Q: An arginine on the target's surface meets both acidic and greasy side chains of a 72-residue minibinder. The target is molybdenum cofactor guanylyltransferase from Haloarculaceae.

Target sequence: MIDAGLATPATGVVVAGGRGRRFGDREKALAPLGGRPMLDHVVGRVGSVTGDVVVNCRADQREAFAAALSDRARGVRFAVDERPDEGPLTGLRDAFRLVETEYAVAVACDMPLVEPPSLAALLERVPEGPCAVVPTTADGPEPLHAVYPVAETIEAAGAALDDGERSLRAVLRRLPTRELDVASAAVGRRSLTSVDTPADVAIAARRFDPVRSE

Starting binder: DPEEDVELDREILESKIRKLADALEDYVAALRSGESSPEEIAEAKAEFEKAIRKVLRSYAFFVQSLEALARQ

Predicted starting complex, target first:
């Protein structure tokens, strides 16, 4: 007997349409970590929790991202930004429009150490009624490592944009939100480690290097 | 391994501190340019403020790794 009835149905959404200003003209999402692109690590880890994954990207990224995901790309849908470079709020909303499940698990492409058990813990804490579930740290909530009620989030994003707000934290303020403190919750700090620069890539790569697994 | 976690978290914290310094330099440059638009200045400020938050997060994670090592 498969216990599928306890899993909250959700779609993974990987937000990858940003530009890495400290990476020059290179695509940060394609930086190799242990011989695989950073994007592939994130998509694989998110997909292990949700099954279905939507990847948000710019139009100029789609071909390279599909190549980087190789065989995995057959199970991935791409949400191409309608208007490039308008920030992660619009990218999230565009991706959520492709989602058919009530909830989505949204993860930034720059979190290659994201932990499936941490994502599952957020999903497990979805209450009755529409509510975002987001981890918090000393710097506040992490909106791109979180669970969202899809329809309500699309509406909140639209309202935020109408008010001239472009941050995902503004979207969270417009939603019922359950915050889980990382220091005391089942969400591991490693899941929230971001890779922003080439130096960060070098540091993170050591976790994917078999020679250094002593 | 708690010692490996401390080393990793320390290196990440140091990296975020360097990024913060770069973001501050960019913000100061935008203010001093005389040719930067208000939107460009606001964007540089927002990037600087985001870098501060990333240092705070990395610091908290480093402290947690030190606490985990101390309990070993």
């Amino acid at each position: 007997m498969i216990d599928a009835g306890l899993a909250t149905p959700a779609t993974g959404v990987v937000v990858a349409g940003g530009r890495g200003r400290r990476f020059g003209d290179r695509e940060k999402a394609l930086a190799p970590l242990g011989g695989r692109p950073m994007l592939d690590h994130v998509v694989g880890r998110v997909g292990s929790v949700t099954g279905d994954v939507v990847v948000n990207c710019r139009a100029d990224q789609r071909e390279a991202f599909a190549a980087a995901l190789s065989d995995r790309a057959r199970g991935v849908r791409f949400a191409v930004d309608e208007r490039p470079d308008e920030g992660p709020l619009t990218g999230l909303r565009d991706a959520f429009r492709l989602v058919e499940t009530e909830y989505a698990v949204a993860v930034a492409c720059d979190m290659p150490l994201v932990e499936p058990p941490s994502l599952a813990a957020l999903l497990e804490r979805v209450p009755e009624g529409p509510c975002a579930v987001v981890p918090t740290t000393a710097d506040g909530p992490e909106p791109l490592h979180a669970v969202y009620p899809v329809a309500e989030t699309i509406e909140a994003a639209g309202a935020a944009l109408d008010d001239g707000e472009r941050s995902l934290r503004a979207v969270l303020r417009r939603l019922p939100t359950r915050e889980l403190d990382v220091a005391s919750a089942a969400v591991g700090r490693r899941s929230l480690t971001s890779v922003d620069t080439p130096a960060d890539v070098a540091i993170a790569a050591r976790r994917f290097d078999p020679v250094r697994s002593e | 391994d708690p010692e490996e976690d401390v080393e990793l978290d320390r290196e990440i914290l140091e990296s975020k501190i360097r990024k913060l310094a770069d973001a501050l330099e960019d913000y100061v440059a935008a203010l001093r340019s005389g040719e930067s638009s208000p939107e460009e200045i606001a964007e540089a400020k927002a990037e600087f403020e985001k870098a501060i938050r990333k240092v705070l997060r990395s610091y908290a994670f480093f402290v947690q790794s030190l606490e985990a090592l101390a309990r070993q």

How should I read the effects of substitutions in this binder?

A: However believable they seem, the structures and binding outcomes are all computed, not measured. Your arginine is the target's Arg190. Each round alters the running best and is compared with it.

Q: In the model, do glutamate in place of Asp5 and methionine in place of Ala23 tighten or loosen the complex?

A: They tighten it, and both are carried forward. Ala23 only grazes the target's Arg22, whereas the longer methionine lies against it. Glu5 keeps salt bridges to target Arg190 and Arg207 but gives up Arg189. The added packing may explain the gain, though neither substitution is tested alone.

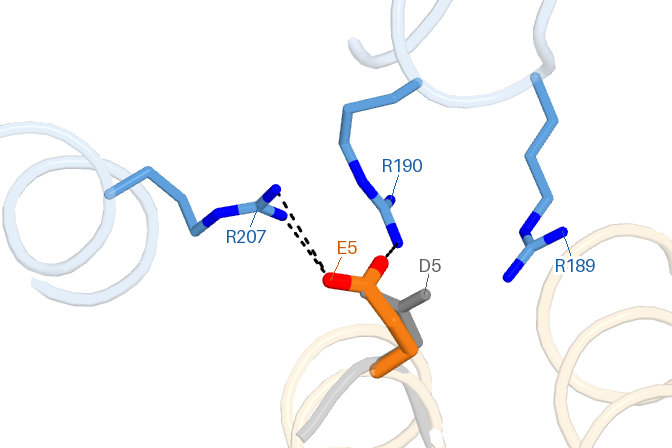
Glutamate (orange) in place of Asp5 (gray), with target Arg189, Arg190 and Arg207 in blue. Only one of the repeated predictions is pictured each time, with dashes for its possible hydrogen bonds; the text goes by what most predictions agree on, which may be fewer bonds.

Q: Judge the variant with glutamate in place of Ala29 and asparagine in place of Phe61: does predicted binding drop?

A: Yes, it drops sharply, so the running best stands. Position 29 has no lasting contact either way. Phe61 rests against target Thr137, Arg189 and Leu192; asparagine keeps only Arg189 of these and hydrogen-bonds to Thr193. A small polar group probably cannot replace the ring's packing.

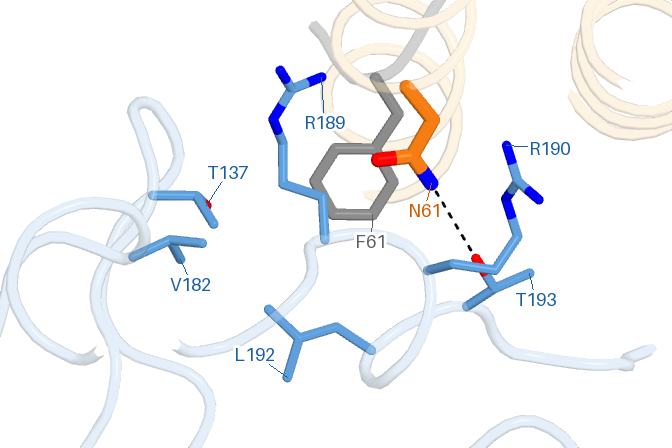
Asparagine in place of Phe61, with target Thr137, Arg189, Leu192 and Thr193.

Q: Does methionine in place of Ile12 push the modelled affinity up or down?

A: Up, and Met12 joins the running best. Isoleucine touches the target's Ile203, while methionine also reaches Thr193, Asp200 and Ala204. Its flexible, unbranched chain seems to fit this patch better, even though binder Leu8 loses contact with Ile203.

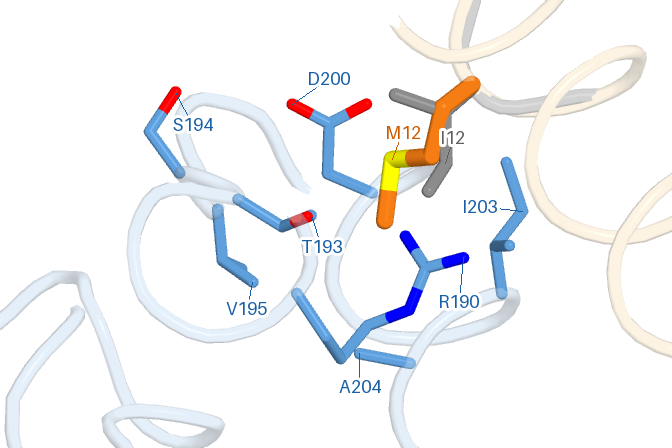
Methionine in place of Ile12, with target Thr193, Asp200, Ile203 and Ala204.

Q: What is the expected affinity change with aspartate in place of Lys19 and glutamine in place of Glu43?

A: An increase, and both are kept. Asp19 retains the contact with target Thr197 and adds a salt bridge to Arg22, which binder Asp26 relinquishes. Gln43 leans on target Arg21 where glutamate forms a salt bridge. An acid plausibly suits Arg22's neighbourhood better than lysine, but the credit belongs to the pair.

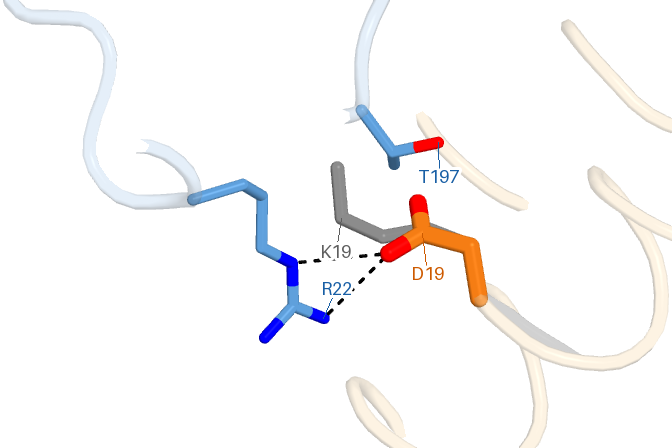
Aspartate in place of Lys19, with target Arg22 and Thr197.

Q: Do tyrosine in place of Gln43 and valine in place of Arg53 tend to improve or spoil predicted binding?

A: They tend to spoil it. Tyrosine still lies against target Arg21. Valine removes a positive charge near target Arg169 and touches Asp139, which looks helpful. However, binder Arg57 loses its packing against Asp139 and its hydrogen bond to the target's Leu192 backbone, perhaps the greater cost.

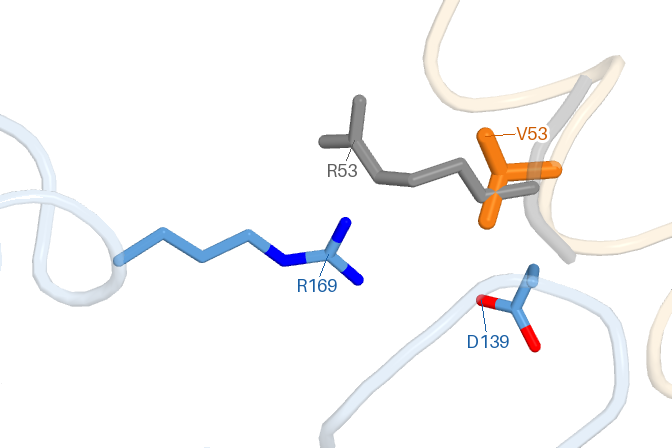
Valine in place of Arg53, with target Asp139 and Arg169.

Q: Do lysine in place of Asp19 and arginine in place of Gln64 tighten or loosen the modelled complex?

A: They loosen it. Lysine forfeits the salt bridge to target Arg22 and merely brushes that residue, Asp196 and Thr197. Position 64 touches target Arg189 either way. The lost bridge is a likely cause, although both substitutions put positive charge beside arginines.

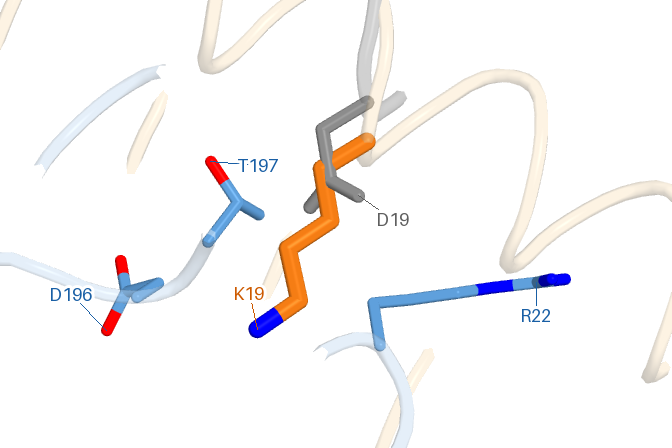
Lysine in place of Asp19, with target Arg22, Asp196 and Thr197.

Q: Judge arginine in place of Glu5 with glutamate in place of Gln43: does computed binding drop?

A: Yes, it drops. Arg5 abandons the bridges to target Arg190 and Arg207 and finds no stable partner, and binder Asp9 also loses its bridge to Arg190. Glu43 regains a bridge to target Arg21, apparently too little to offset reversing a charge beside the arginine cluster.

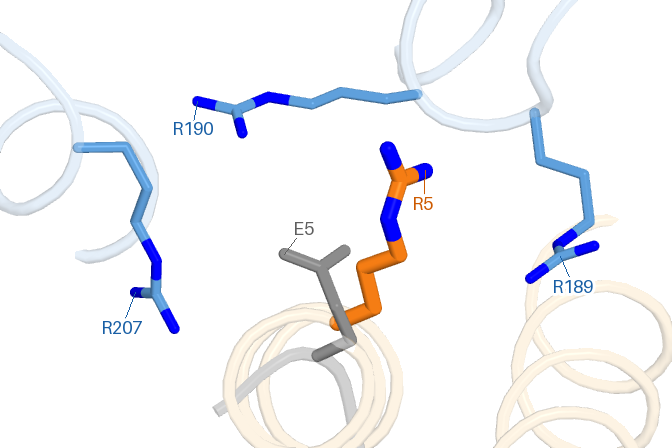
Arginine in place of Glu5, with target Arg189, Arg190 and Arg207.

Q: Which way do glutamine in place of Arg53 and tryptophan in place of Phe61 push predicted affinity?

A: Down, a long way. Gln53 trades a like-charge approach to target Arg169 for contact with Asp139, against which binder Arg57 stops packing. Tryptophan keeps target Arg189 but loses Thr137 and Leu192, and binder Met12 slips off Thr193 and Ala204. The larger ring may not fit, though its effect is not isolated.

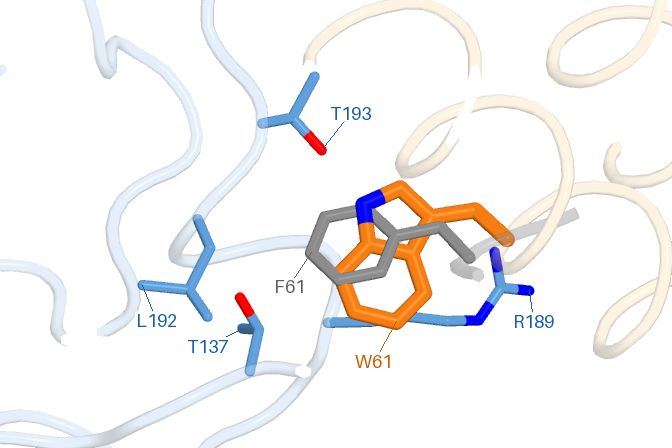
Tryptophan in place of Phe61, with target Thr137, Arg189 and Leu192.

Q: What affinity change is expected from serine in place of Glu7 and glutamine in place of Met12?

A: A decrease. Glu7 only skims target Arg206, so serine has little contact to lose. Gln12 hydrogen-bonds to the target's Ser194 backbone but surrenders methionine's packing. Since the two are similar in length, this position probably needs nonpolar character as well as reach.

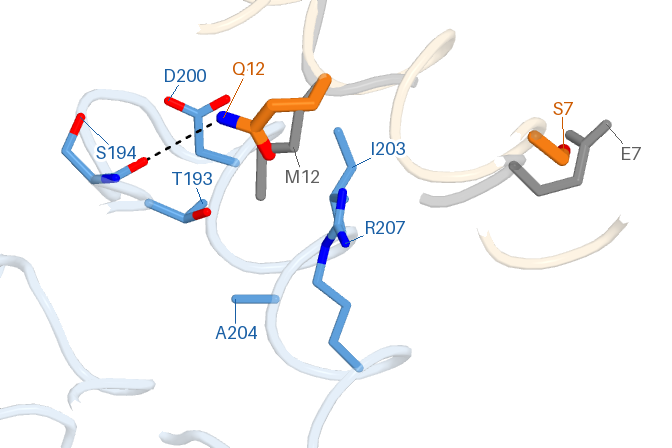
Glutamine in place of Met12 and serine in place of Glu7, with target Thr193, Ser194, Ile203 and Ala204.

Q: Would tryptophan in place of Asp19 and arginine in place of Lys54 improve or spoil modelled binding?

A: They seem to do neither, and the running best stays. Tryptophan loses the bridge to target Arg22 but lies against Asp196 and Thr197. Arg54 keeps lysine's bonds to target Ser194 and Asp196 and adds a bridge to Asp110. Gains and losses may cancel.

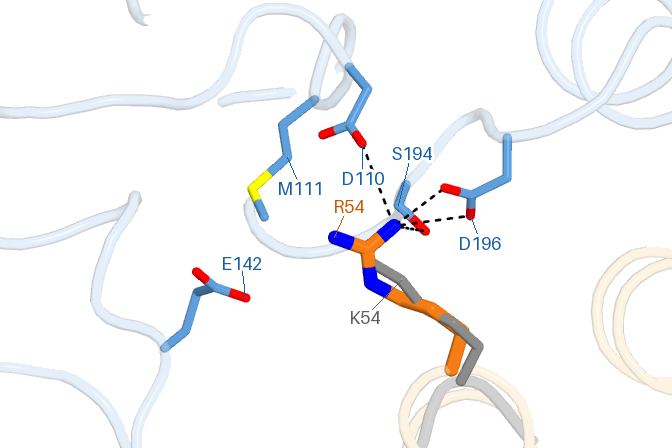
Arginine in place of Lys54, with target Asp110, Ser194 and Asp196.

Q: In the model, does histidine in place of Ser15 tighten or loosen the complex?

A: It loosens it greatly. Serine's hydrogen bond to target Asp200 gives way to ring contacts with Ala199 and Ile203, while binder Met12 loses Thr193 and Ala204. The bulkier residue appears both to break a useful bond and to disturb the packing next door.

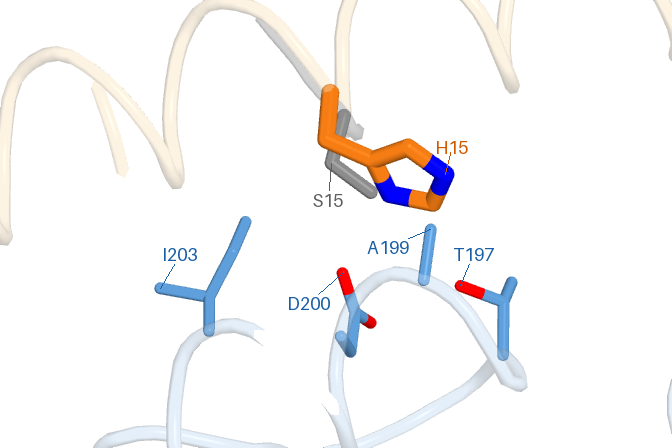
Histidine in place of Ser15, with target Ala199, Asp200 and Ile203.

Q: Judge glutamate in place of Leu8 with threonine in place of Lys54: does predicted binding fall?

A: Yes, it falls. Glu8 forms salt bridges with target Arg190 and Arg207, which leucine simply rests against. But the short threonine hardly reaches target Ser194 and Asp196, losing lysine's hydrogen bond and salt bridge. That loss may outweigh the new charge pairs.

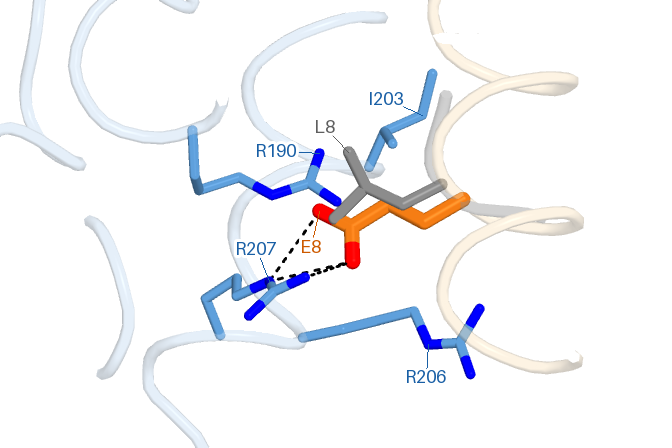
Glutamate in place of Leu8, with target Arg190 and Arg207.

Q: Does arginine in place of Phe61 move computed affinity up or down?

A: Down. The ring's packing against target Thr137, Arg189 and Leu192 disappears, and arginine settles against Arg190, close to its charge and that of Arg207. Binder Asp9 also swaps its bridges to Arg189 and Arg190 for Arg207. With nothing else substituted, this round directly supports phenylalanine over arginine.

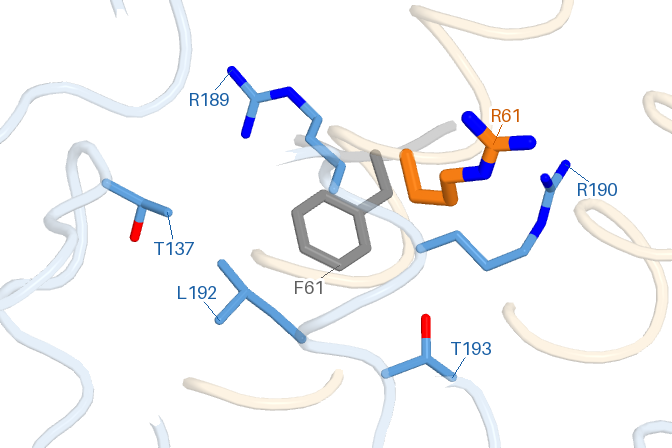
Arginine in place of Phe61, with target Thr137, Arg189, Arg190 and Leu192.

Q: What is the expected affinity change with aspartate in place of Glu11 and glutamate in place of Lys16?

A: A large decrease. Asp11 preserves the contacts with target Ile203 and Arg206. Glu16 loses lysine's bridges to target Asp196 and Asp200 and its hydrogen bond to the Ser194 backbone, and sets a negative charge beside Asp200. That reversal is the likelier cause.

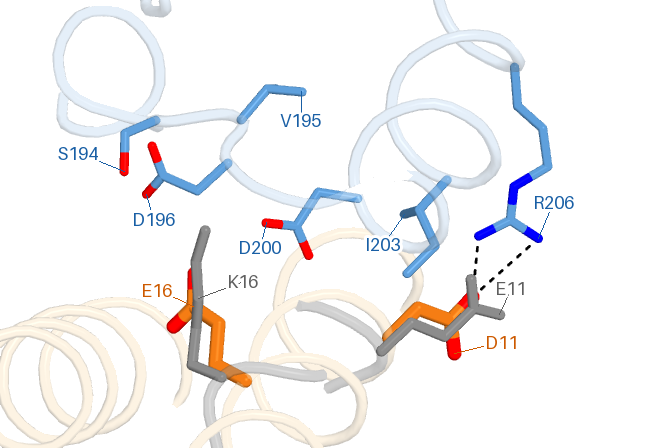
Glutamate in place of Lys16 and aspartate in place of Glu11, with target Asp196, Asp200, Ile203 and Arg206.

Q: Do aspartate in place of Glu5 and alanine in place of Met23 tend to improve or spoil predicted binding?

A: They tend to spoil it. Asp5 still bridges target Arg190 and Arg207, but alanine scarcely reaches Arg22. Binder Met12 also loses target Ala204, and binder Lys54 its bond to Ser194. This reversion agrees with the first round, again without separating the pair.

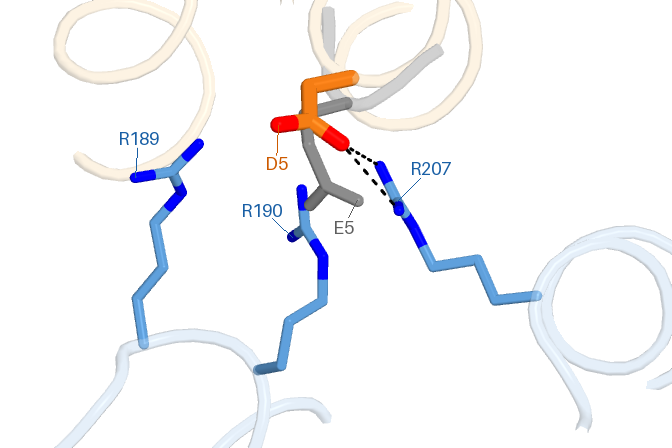
Aspartate in place of Glu5, with target Arg189, Arg190 and Arg207.

Q: Which design comes out best overall?

A: The one from round four, carrying Glu5, Met12, Asp19, Met23 and Gln43. It is predicted to bind far better than the start, with a confidently modelled interface.

Its sequence: DPEEEVELDREMLESKIRDLADMLEDYVAALRSGESSPEEIAQAKAEFEKAIRKVLRSYAFFVQSLEALARQ

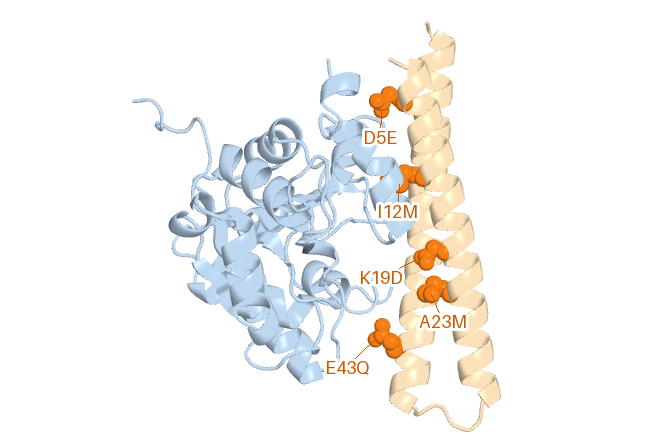
The final complex, with the target pale blue, the binder pale orange and side chains that differ from the start as orange spheres.

Q: What does this target want from a binder?

A: The predictions favor matched charges around well-fitted packing. On the binder's first helix, that means acids at 5, 9 and 11 facing target Arg189, Arg190, Arg206 and Arg207, a flexible nonpolar methionine at 12, a small hydrogen-bonding serine at 15, and lysine at 16 for target Asp196 and Asp200. Binder Asp19, Met23 and Gln43 suit the target's Arg21 and Arg22 loop, though that evidence comes from paired substitutions.

On the second helix, they favor a long positive side chain at 54, Arg57 beside target Asp139 and Glu142, and phenylalanine at 61. They argue against reversing the charge at 5 or 16, making 12 polar, enlarging 15, shortening 54, or trading the ring at 61 for something polar, charged or bulkier.